# Designing a nanobody against a gene 25-like lysozyme

This site on the gene 25-like lysozyme from Eubacteriales asks a binder to meet two kinds of chemistry at once. Acidic loops and a helix flank a strand carrying aromatic and aliphatic side chains, so covering nonpolar surface also means approaching carboxylates that need water or a polar partner. All structures here are modeled, and every verdict on binding is a prediction drawn from those models.

Target: MSLLGSDLSGEVNLRGDFGCITGLANLEAAIKRRLATPKGALFSHPEYGNPAWELIGENIDEVWVGRVCAALQECLEQEPRIRAIKITPYLYEGERLIRFNIAYQVISEQTAANLVWEVPLSGLS

Starting nanobody: QVQLVESGGGLVQVGGSLRLSCVVSGSLFRFMPVGWYRQAPGKRREMVADIDPDEDTNYAGSVKGRFTISRDNAKKTSYLQMNNVKPEDTGVYYCRLGDSDKYWGQGTQVTVSS

Here is the predicted structure of the unmutated complex.
């Protein structure tokens, strides 16, 4: 069974490269969907999703940042196709947001990837 | 409230070394980038070095290989190690917290003499 699908990204490389690109895009989409889904939102799958959503609205301080990092780690650890997950928070006062950089390795491709999960600072006290 | 205090400036001979410190009051220091800037008389303030929370660094070309920026999150402090200093390194050195112009220190004078 292939972990990769297919998609046209242009006709620059071999067909295998297109399939590899499509499969990575499908994995990224699945990870984004998991991150976007609050844990417990799926009744039949109460363990699925991102527990960080329950922390939105609380006061943003160093403890809160640590709890969000732990929640994001828990969410991503449920994805068997990735490893070496590292969550690094960045506070961008000028942009009025805190950005959590999510770095990981894709096991089947032995490649590094990253996503971001952002929280507006409108509630920063 | 966030406050930044630079220290460690002074007189140093050409070819010498000096370490500047920037102590930051604020609970979110470890998640924010820190930058060092300098201003010589009659010149505009220019970037010298910066370091992000991941400890990725950037340097102005004029100081690359001679200066090293670092941070200690436990002490909420950034350091600028200045080695092999040159007369053109003379100026007031400022630290900045964050990615905007909101949080600056008051500066520390560095004077390089022959």
């Amino acid at each position: 069974m292939s972990l990769l699908g297919s998609d046209l990204s242009g006709e620059v490389n071999l067909r295998g490269d297109f399939g590899c690109i499509t499969g990575l895009a499908n994995l990224e989409a699945a990870i984004k969907r998991r991150l976007a889904t609050p844990k417990g939102a799926l009744f039949s799958h109460p363990e699925y999703g991102n527990p960080a959503w329950e922390l939105i609205g609380e006061n943003i301080d160093e403890v809160w940042v640590g709890r969000v990092c732990a929640a994001l780690q828990e969410c991503l650890e449920q994805e068997p196709r990735i490893r070496a997950i590292k969550i690094t928070p960045y506070l961008y006062e000028g942009e009025r947001l805190i950005r959590f950089n999510i770095a990981y390795q894709v096991i089947s491709e032995q490649t590094a990837a990253n996503l971001v999960w952002e929280v507006p600072l409108s509630g920063l006290s | 409230q966030v406050q930044l205090v630079e220290s460690g400036g002074g007189l140093v001979q050409v070819g010498g070394s000096l370490r500047l410190s920037c102590v930051v009051s604020g609970s979110l220091f470890r998640f924010m980038p820190v930058g060092w800037y300098r201003q010589a008389p009659g010149k505009r303030r220019e970037m010298v070095a910066d370091i992000d929370p991941d400890e990725d660094t950037n340097y102005a070309g004029s100081v690359k290989g001679r200066f090293t920026i670092s941070r200690d999150n436990a002490k909420k402090t950034s350091y600028l190690q200045m080695n092999n200093v040159k007369p053109e390194d003379t100026g007031v050195y400022y630290c900045r917290l964050g990615d905007s112009d909101k949080y600056w220190g008051q500066g520390t004078q560095v004077t390089v003499s022959s």

Numbering is sequential along each chain rather than by an antibody scheme. Mutations are always in the binder, and each variant is compared with its parent, the best design so far.

## Asp54Asn and Asp99Val

In CDR2, Asp54 hydrogen-bonds to target Tyr90. In CDR3, Asp99 rests against target Tyr92 and hydrogen-bonds to the backbone of Glu93 and Gly94, close to the like charges of Glu93 and Glu95. The variant ranks far worse, with no reliable pose. Valine removes the charge repulsion but cannot make those backbone bonds, which may matter more.

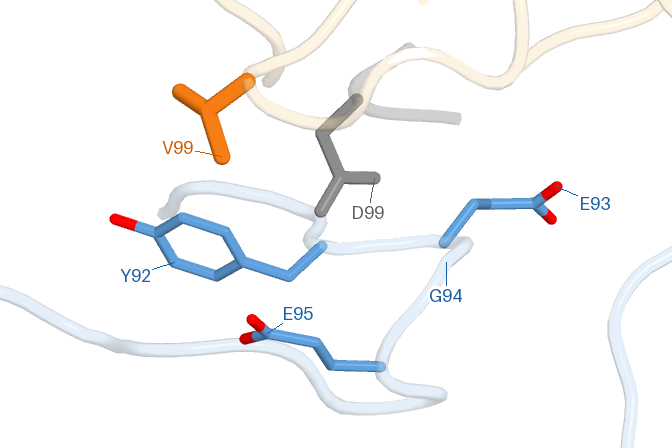
Asp99Val beside target Tyr92, Glu93, Gly94 and Glu95, with the old side chain gray, the new one orange and the target blue. These views use one predicted model apiece and draw its polar contacts as dashes; the text follows the consensus of the predictions, so the two can differ.

## Arg30Asn, Asp54Tyr and Asp99His

CDR1's Arg30, which forms a salt bridge with target Glu62, changes along with the same two aspartates. The result is computed to be highly unfavorable, and its placement is uncertain. Polar contacts in all three loops are disturbed, so the cause cannot be isolated.

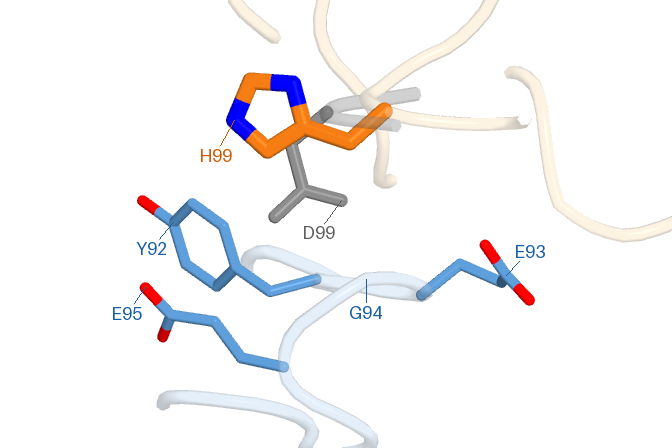
Asp99His near target Tyr92, Glu93, Gly94 and Glu95.

## Asp99Gln and Ser100Lys

Both CDR3 residues hydrogen-bond to the target's acidic loop, Ser100 through Glu93. This variant is far inferior by the score and yields no dependable complex. A neutral amide and a cation look complementary to acids, but these longer side chains may not fit.

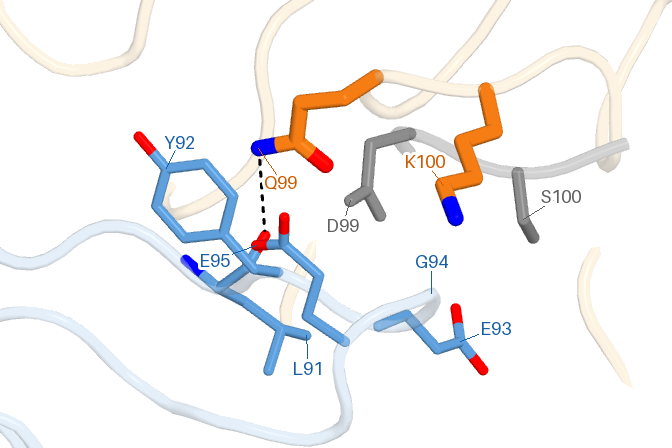
Asp99Gln and Ser100Lys beside target Leu91 through Glu95.

## Leu28Ile and Asp54Asn

Leu28 in CDR1 lies against target Asp61 and Leu91, while Asp54 bonds to Tyr90. The pair ranks much worse, leaving the binding mode unresolved. Both mutations preserve size, so branching at 28 or charge at 54 may matter.

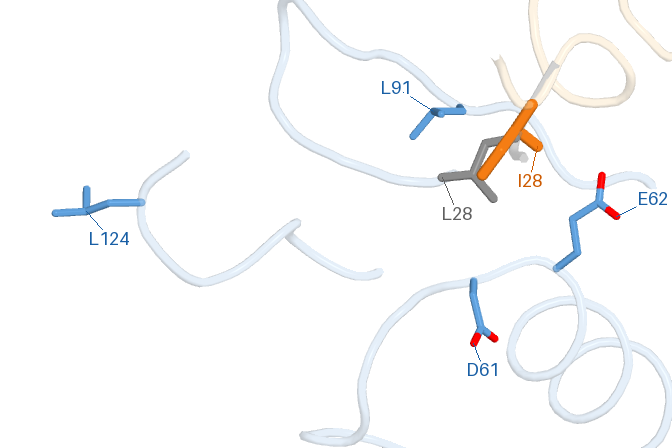
Leu28Ile with target Asp61, Glu62 and Leu91.

## Asp54Phe and Asp99Met

Nonpolar residues replace the aspartates that bond to target Tyr90 and the Glu93–Gly94 backbone. The computed effect is strongly unfavorable, with no trustworthy pose. Added hydrophobic surface apparently cannot substitute for those hydrogen bonds.

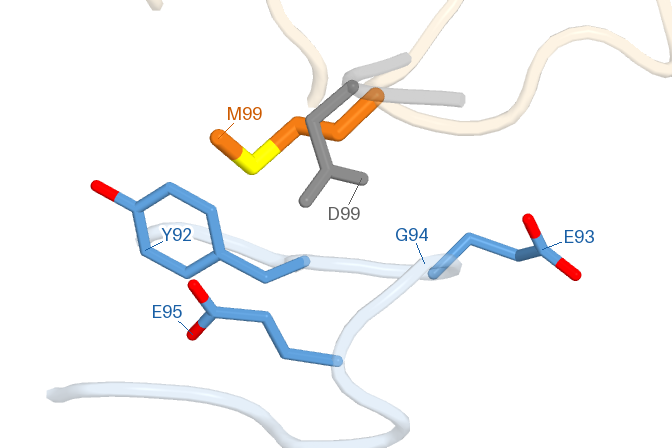
Asp99Met near target Tyr92, Glu93, Gly94 and Glu95.

## Ser27Ile, Leu28Asn and Asp99Arg

Ser27 only grazes target Glu62, Leu28 covers Asp61 and Leu91, and Asp99 holds the loop backbone. By the score the variant is greatly inferior, and the model cannot place it reliably. Arginine complements the loop's charge but cannot accept hydrogen bonds as aspartate does; reduced packing at 28 could also contribute.

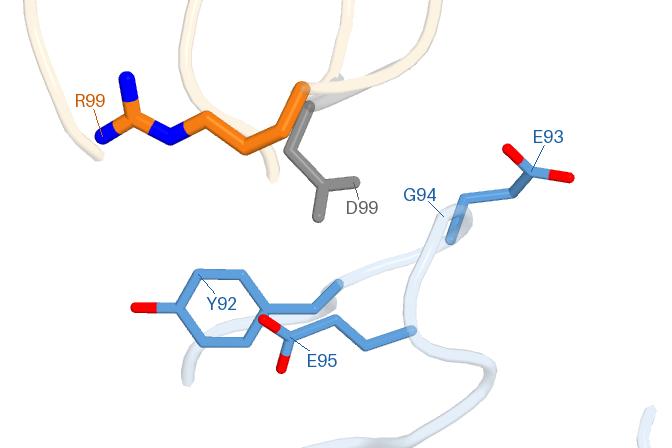
Asp99Arg near target Tyr92, Glu93, Gly94 and Glu95.

## Arg30Gln, Pro33Ile and Ser100Thr

Arg30 pairs with target Glu62, Pro33 brushes Leu91, and Ser100 hydrogen-bonds to Glu93. This variant ranks far better and becomes the parent.

Gln30 now hydrogen-bonds to Glu62, Thr100 packs against Glu93, and Ile33 has no persistent target contact. Binder Leu28 also reaches Glu62, and Asp99 no longer sits close to Glu93's charge. Replacing proline may let CDR1 settle differently, but no single mutation can be credited.

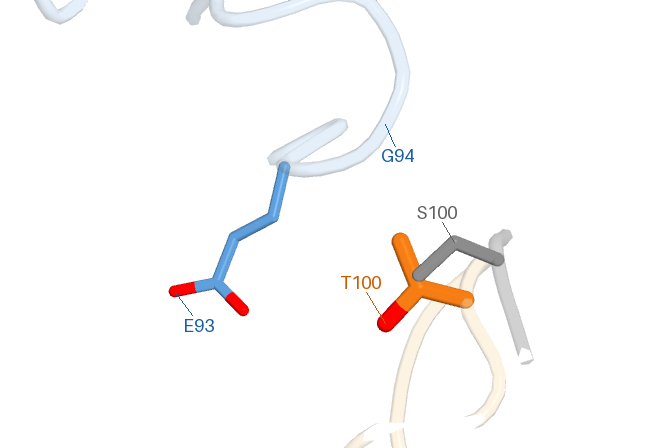
Ser100Thr beside target Glu93 and Gly94.

## Asp52Pro and Asp99Phe

Asp52 in CDR2 leans on target Tyr90, and Asp99 retains its backbone bonds. The mutations are computed to be very unfavorable, and no convincing pose emerges. Proline may distort CDR2, while phenylalanine offers the target backbone no comparable polar partner.

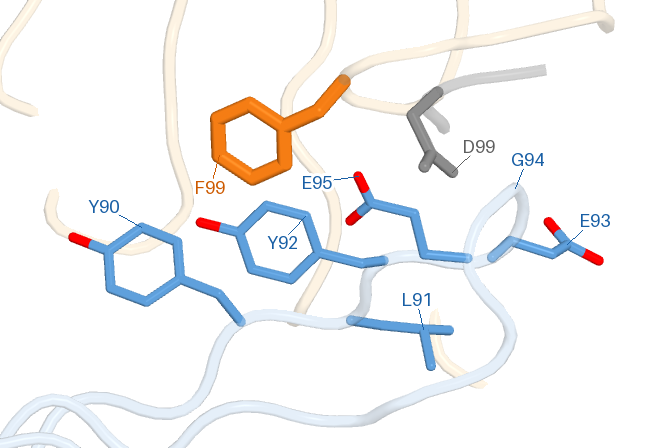
Asp52Pro's companion mutation, Asp99Phe, beside target Tyr90 through Glu95.

## Ser27Tyr, Lys102Asn and Tyr103Lys

In this parent, Ser27 has no lasting target contact, and CDR3's Lys102 and Tyr103 just reach Glu93. The variant ranks worse.

Tyr27 skims target Ile60, while positions 102 and 103 lose contact. Binder Asp52 gains a hydrogen bond to Tyr90, but Asp99 approaches the like charge of Glu95. That repulsion may outweigh the small gains.

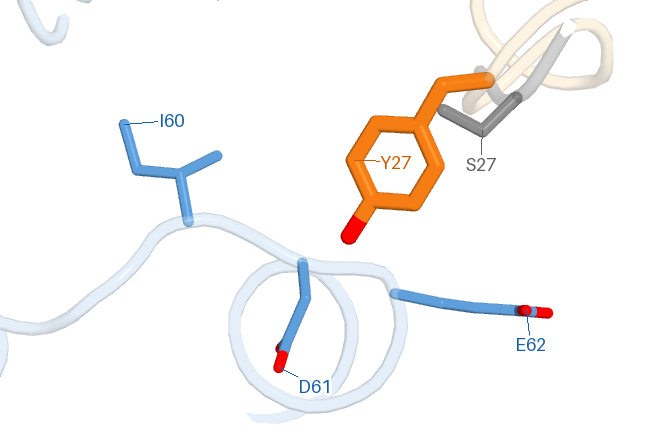
Ser27Tyr near target Ile60, Asp61 and Glu62.

## Phe31Pro, Met32Ile and Asp99Tyr

CDR1's Phe31 contacts target Glu62, Val65 and Pro89 and makes a backbone-to-backbone hydrogen bond with Leu91. Met32 sits on Leu91, and Asp99 on the acidic loop. The combination is far inferior by the score, without a credible pose. Proline lacks a backbone NH and could disrupt the pairing with Leu91, on top of losing Asp99's bonds.

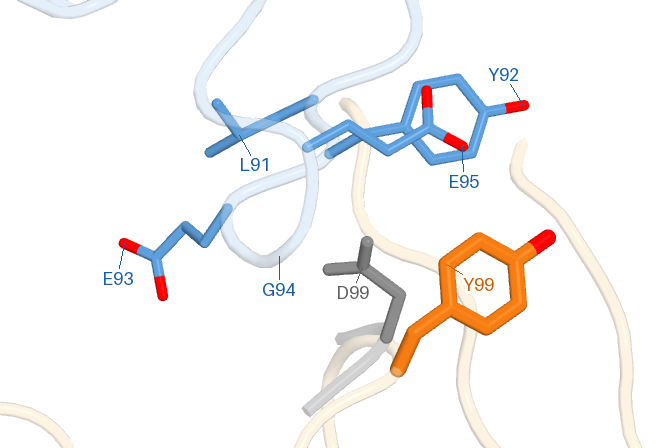
Asp99Tyr beside target Leu91 through Glu95.

## Leu28Ile, Pro53Tyr and Asp99Leu

Leu28 now touches target Asp61, Glu62 and Leu91, Pro53 lies on Tyr90, and Asp99 bonds to the loop. The variant ranks much worse and cannot be positioned with confidence. Every replacement of Asp99 has accompanied a large loss, suggesting its backbone bonds are important, although it is never mutated alone.

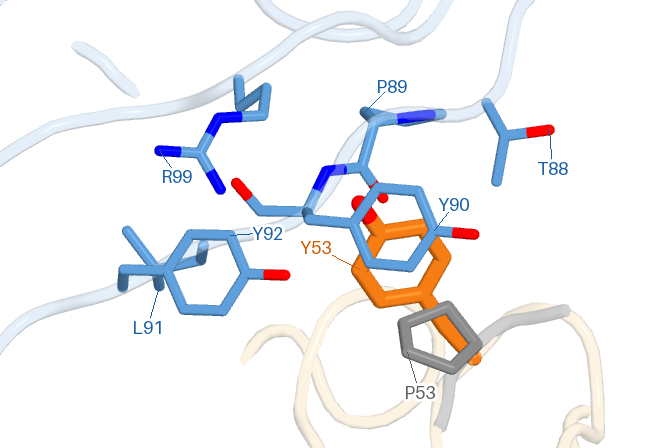
Pro53Tyr beside target Thr88 through Tyr92.

## Leu28Phe and Asp56Asn

Leu28 occupies the patch formed by target Asp61, Glu62 and Leu91, whereas CDR2's Asp56 makes no stable contact. The pair is computed to be favorable, and both mutations carry forward.

Phe28 keeps those contacts, extends to Ile60 and adds a hydrogen bond to Glu62 involving backbone, while binder Gln30 loses its own bond there. Asn56 lightly touches Tyr90. The ring plausibly fills the patch more fully, though removing a negative charge may also help.

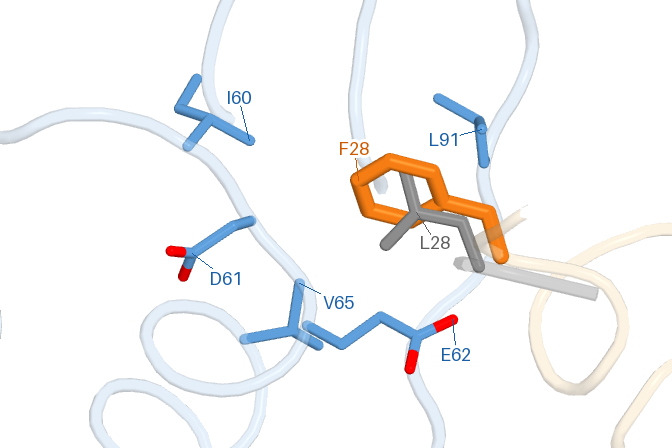
Leu28Phe among target Ile60, Asp61, Glu62, Val65 and Leu91.

## Phe29Leu and Pro53Glu

Phe29 has only glancing contact with target Glu62, and Pro53 rests on Tyr90. The variant is far inferior by the score, with no well-defined complex. Glutamate gives up proline's rigidity and nonpolar face, and the smaller leucine might weaken CDR1's internal support.

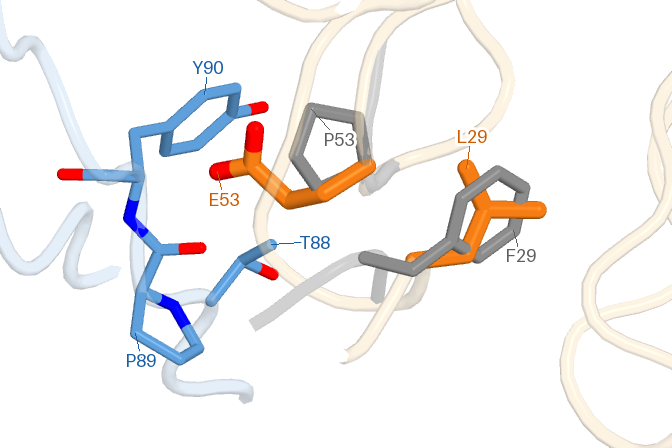
Pro53Glu and Phe29Leu, with target Thr88, Pro89 and Tyr90.

## Gln30Arg and Asp54Glu

In the current parent, Gln30 scarcely meets target Glu62, while Asp54 forms a salt bridge with Lys86 and packs against Thr88. The variant ranks worse.

Arg30 does not recover its original salt bridge. Glu54 packs and hydrogen-bonds with Thr88 and Tyr90 but loses Lys86, and binder Tyr103 loses its packing and hydrogen bond with Glu93. Keeping the charge at 54 seems insufficient when its reach changes.

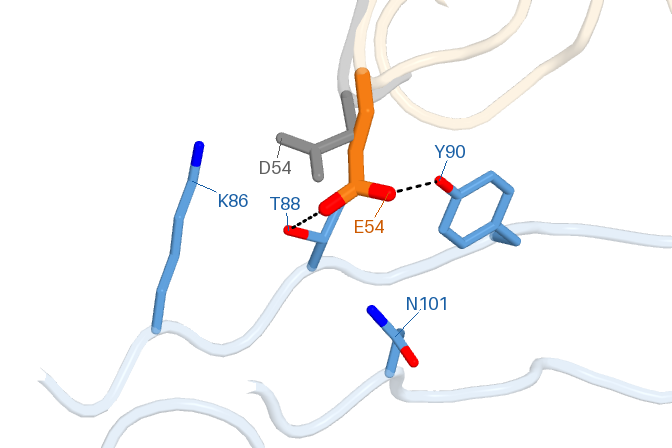
Asp54Glu near target Lys86, Thr88 and Tyr90.

## Asp54Trp and Asn56Trp

Large rings replace Asp54, the partner of target Lys86, and Asn56, at the edge of Tyr90. The change is computed to be unfavorable.

Trp54 lies against target Thr88 and Asn101, and Trp56 finds no lasting contact. Binder Met32 gains contact with Glu93, while Tyr103 loses its hydrogen bond there. The extra bulk apparently does not repay the lost salt bridge.

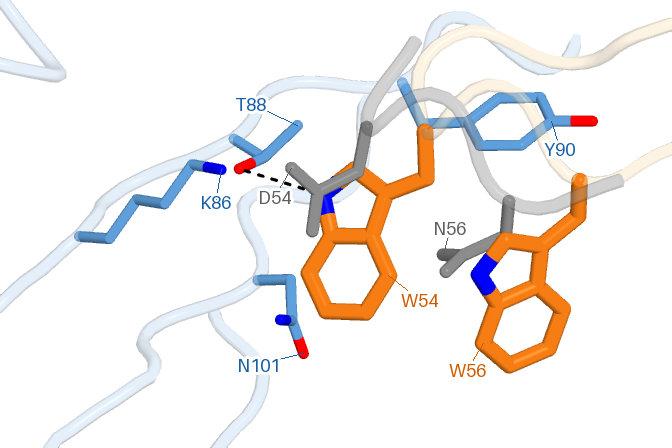
Asp54Trp and Asn56Trp near target Lys86, Thr88, Tyr90 and Asn101.

## Phe31Gln and Met32Lys

Phe31 spans target Glu62, Val65 and Pro89 and pairs with Leu91's backbone, while Met32 packs against Leu91. This variant is superior by the score and takes over as the parent.

Gln31 gives up Glu62 and Val65 but keeps Pro89 and the backbone bond. Lys32 still packs on Leu91 and adds a salt bridge with Glu93, which binder Tyr103 no longer engages. Lysine probably suits this spot because its hydrocarbon stem covers the leucine while its tip reaches the acid, though the two mutations are not tested separately.

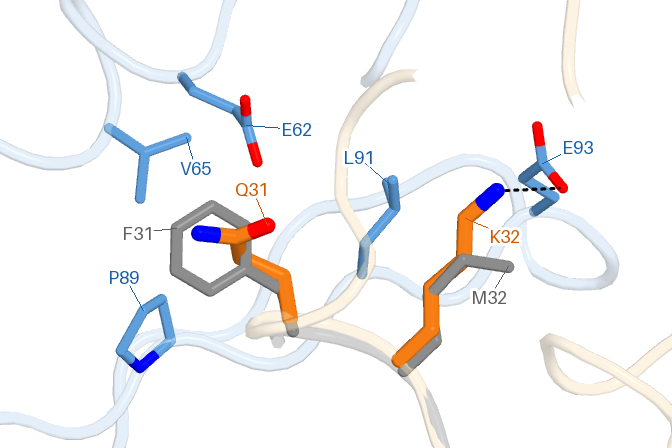
Phe31Gln and Met32Lys with target Glu62, Val65, Pro89, Leu91 and Glu93.

## Phe29Tyr and Asp54His

Phe29 sits at the fringe of target Glu62, and Asp54 engages Lys86 and Thr88. The variant ranks worse than its parent.

Tyr29 remains marginal. His54 touches both Lys86 and Thr88 and hydrogen-bonds to the latter, but forms no salt bridge, the likeliest source of the loss.

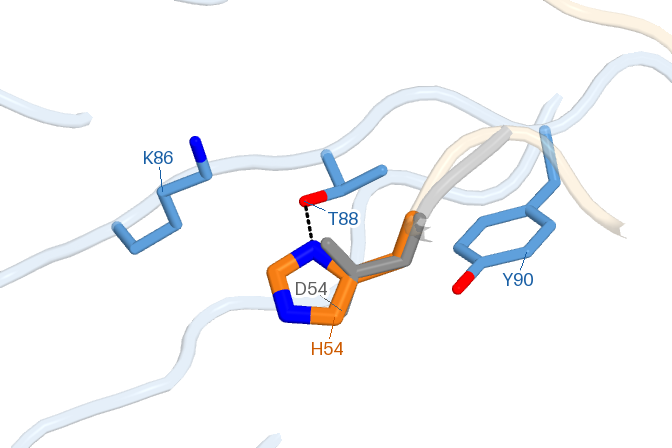
Asp54His beside target Lys86, Thr88 and Tyr90.

## The resulting design

The best design is the Phe31Gln and Met32Lys variant, which also carries Leu28Phe, Arg30Gln, Pro33Ile, Asp56Asn and Ser100Thr. It ranks far better than the starting nanobody, and its predicted interface is confident.

Final sequence: QVQLVESGGGLVQVGGSLRLSCVVSGSFFQQKIVGWYRQAPGKRREMVADIDPDENTNYAGSVKGRFTISRDNAKKTSYLQMNNVKPEDTGVYYCRLGDTDKYWGQGTQVTVSS

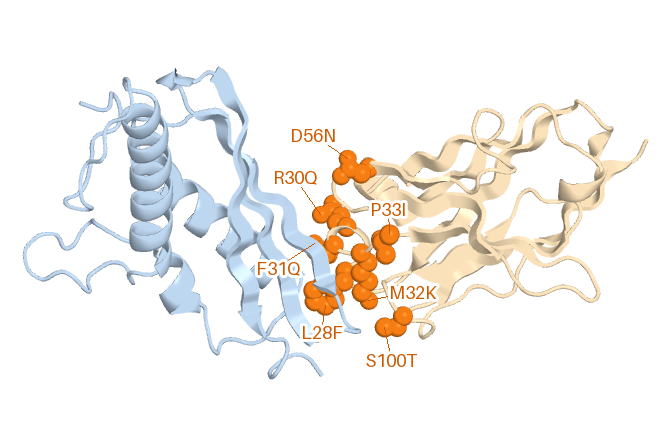
The final complex, with the target pale blue, the binder pale orange and side chains that differ from the start as orange spheres.

## What this target wants

In CDR1, the predictions favor an aromatic ring at 28 over target Ile60, Asp61, Glu62 and Leu91. Position 31 needs a backbone able to pair with Leu91, but need not be aromatic. At 32, a long cationic side chain can serve both Leu91 and Glu93.

In CDR2, they favor Asp52 and Pro53 against target Tyr90, with a short acid at 54 for Lys86. In CDR3, they favor Asp99 bonded to the Glu93–Gly94 backbone despite the surrounding acids, and a small residue such as threonine at 100.

The predictions argue against replacing Asp54 or Asp99, removing Pro53, introducing proline at 31 or 52, and using isoleucine at 28. Adding large rings at the peripheral positions 27 and 56 brings no computed benefit. All of these preferences are inferred from mutations made in combination.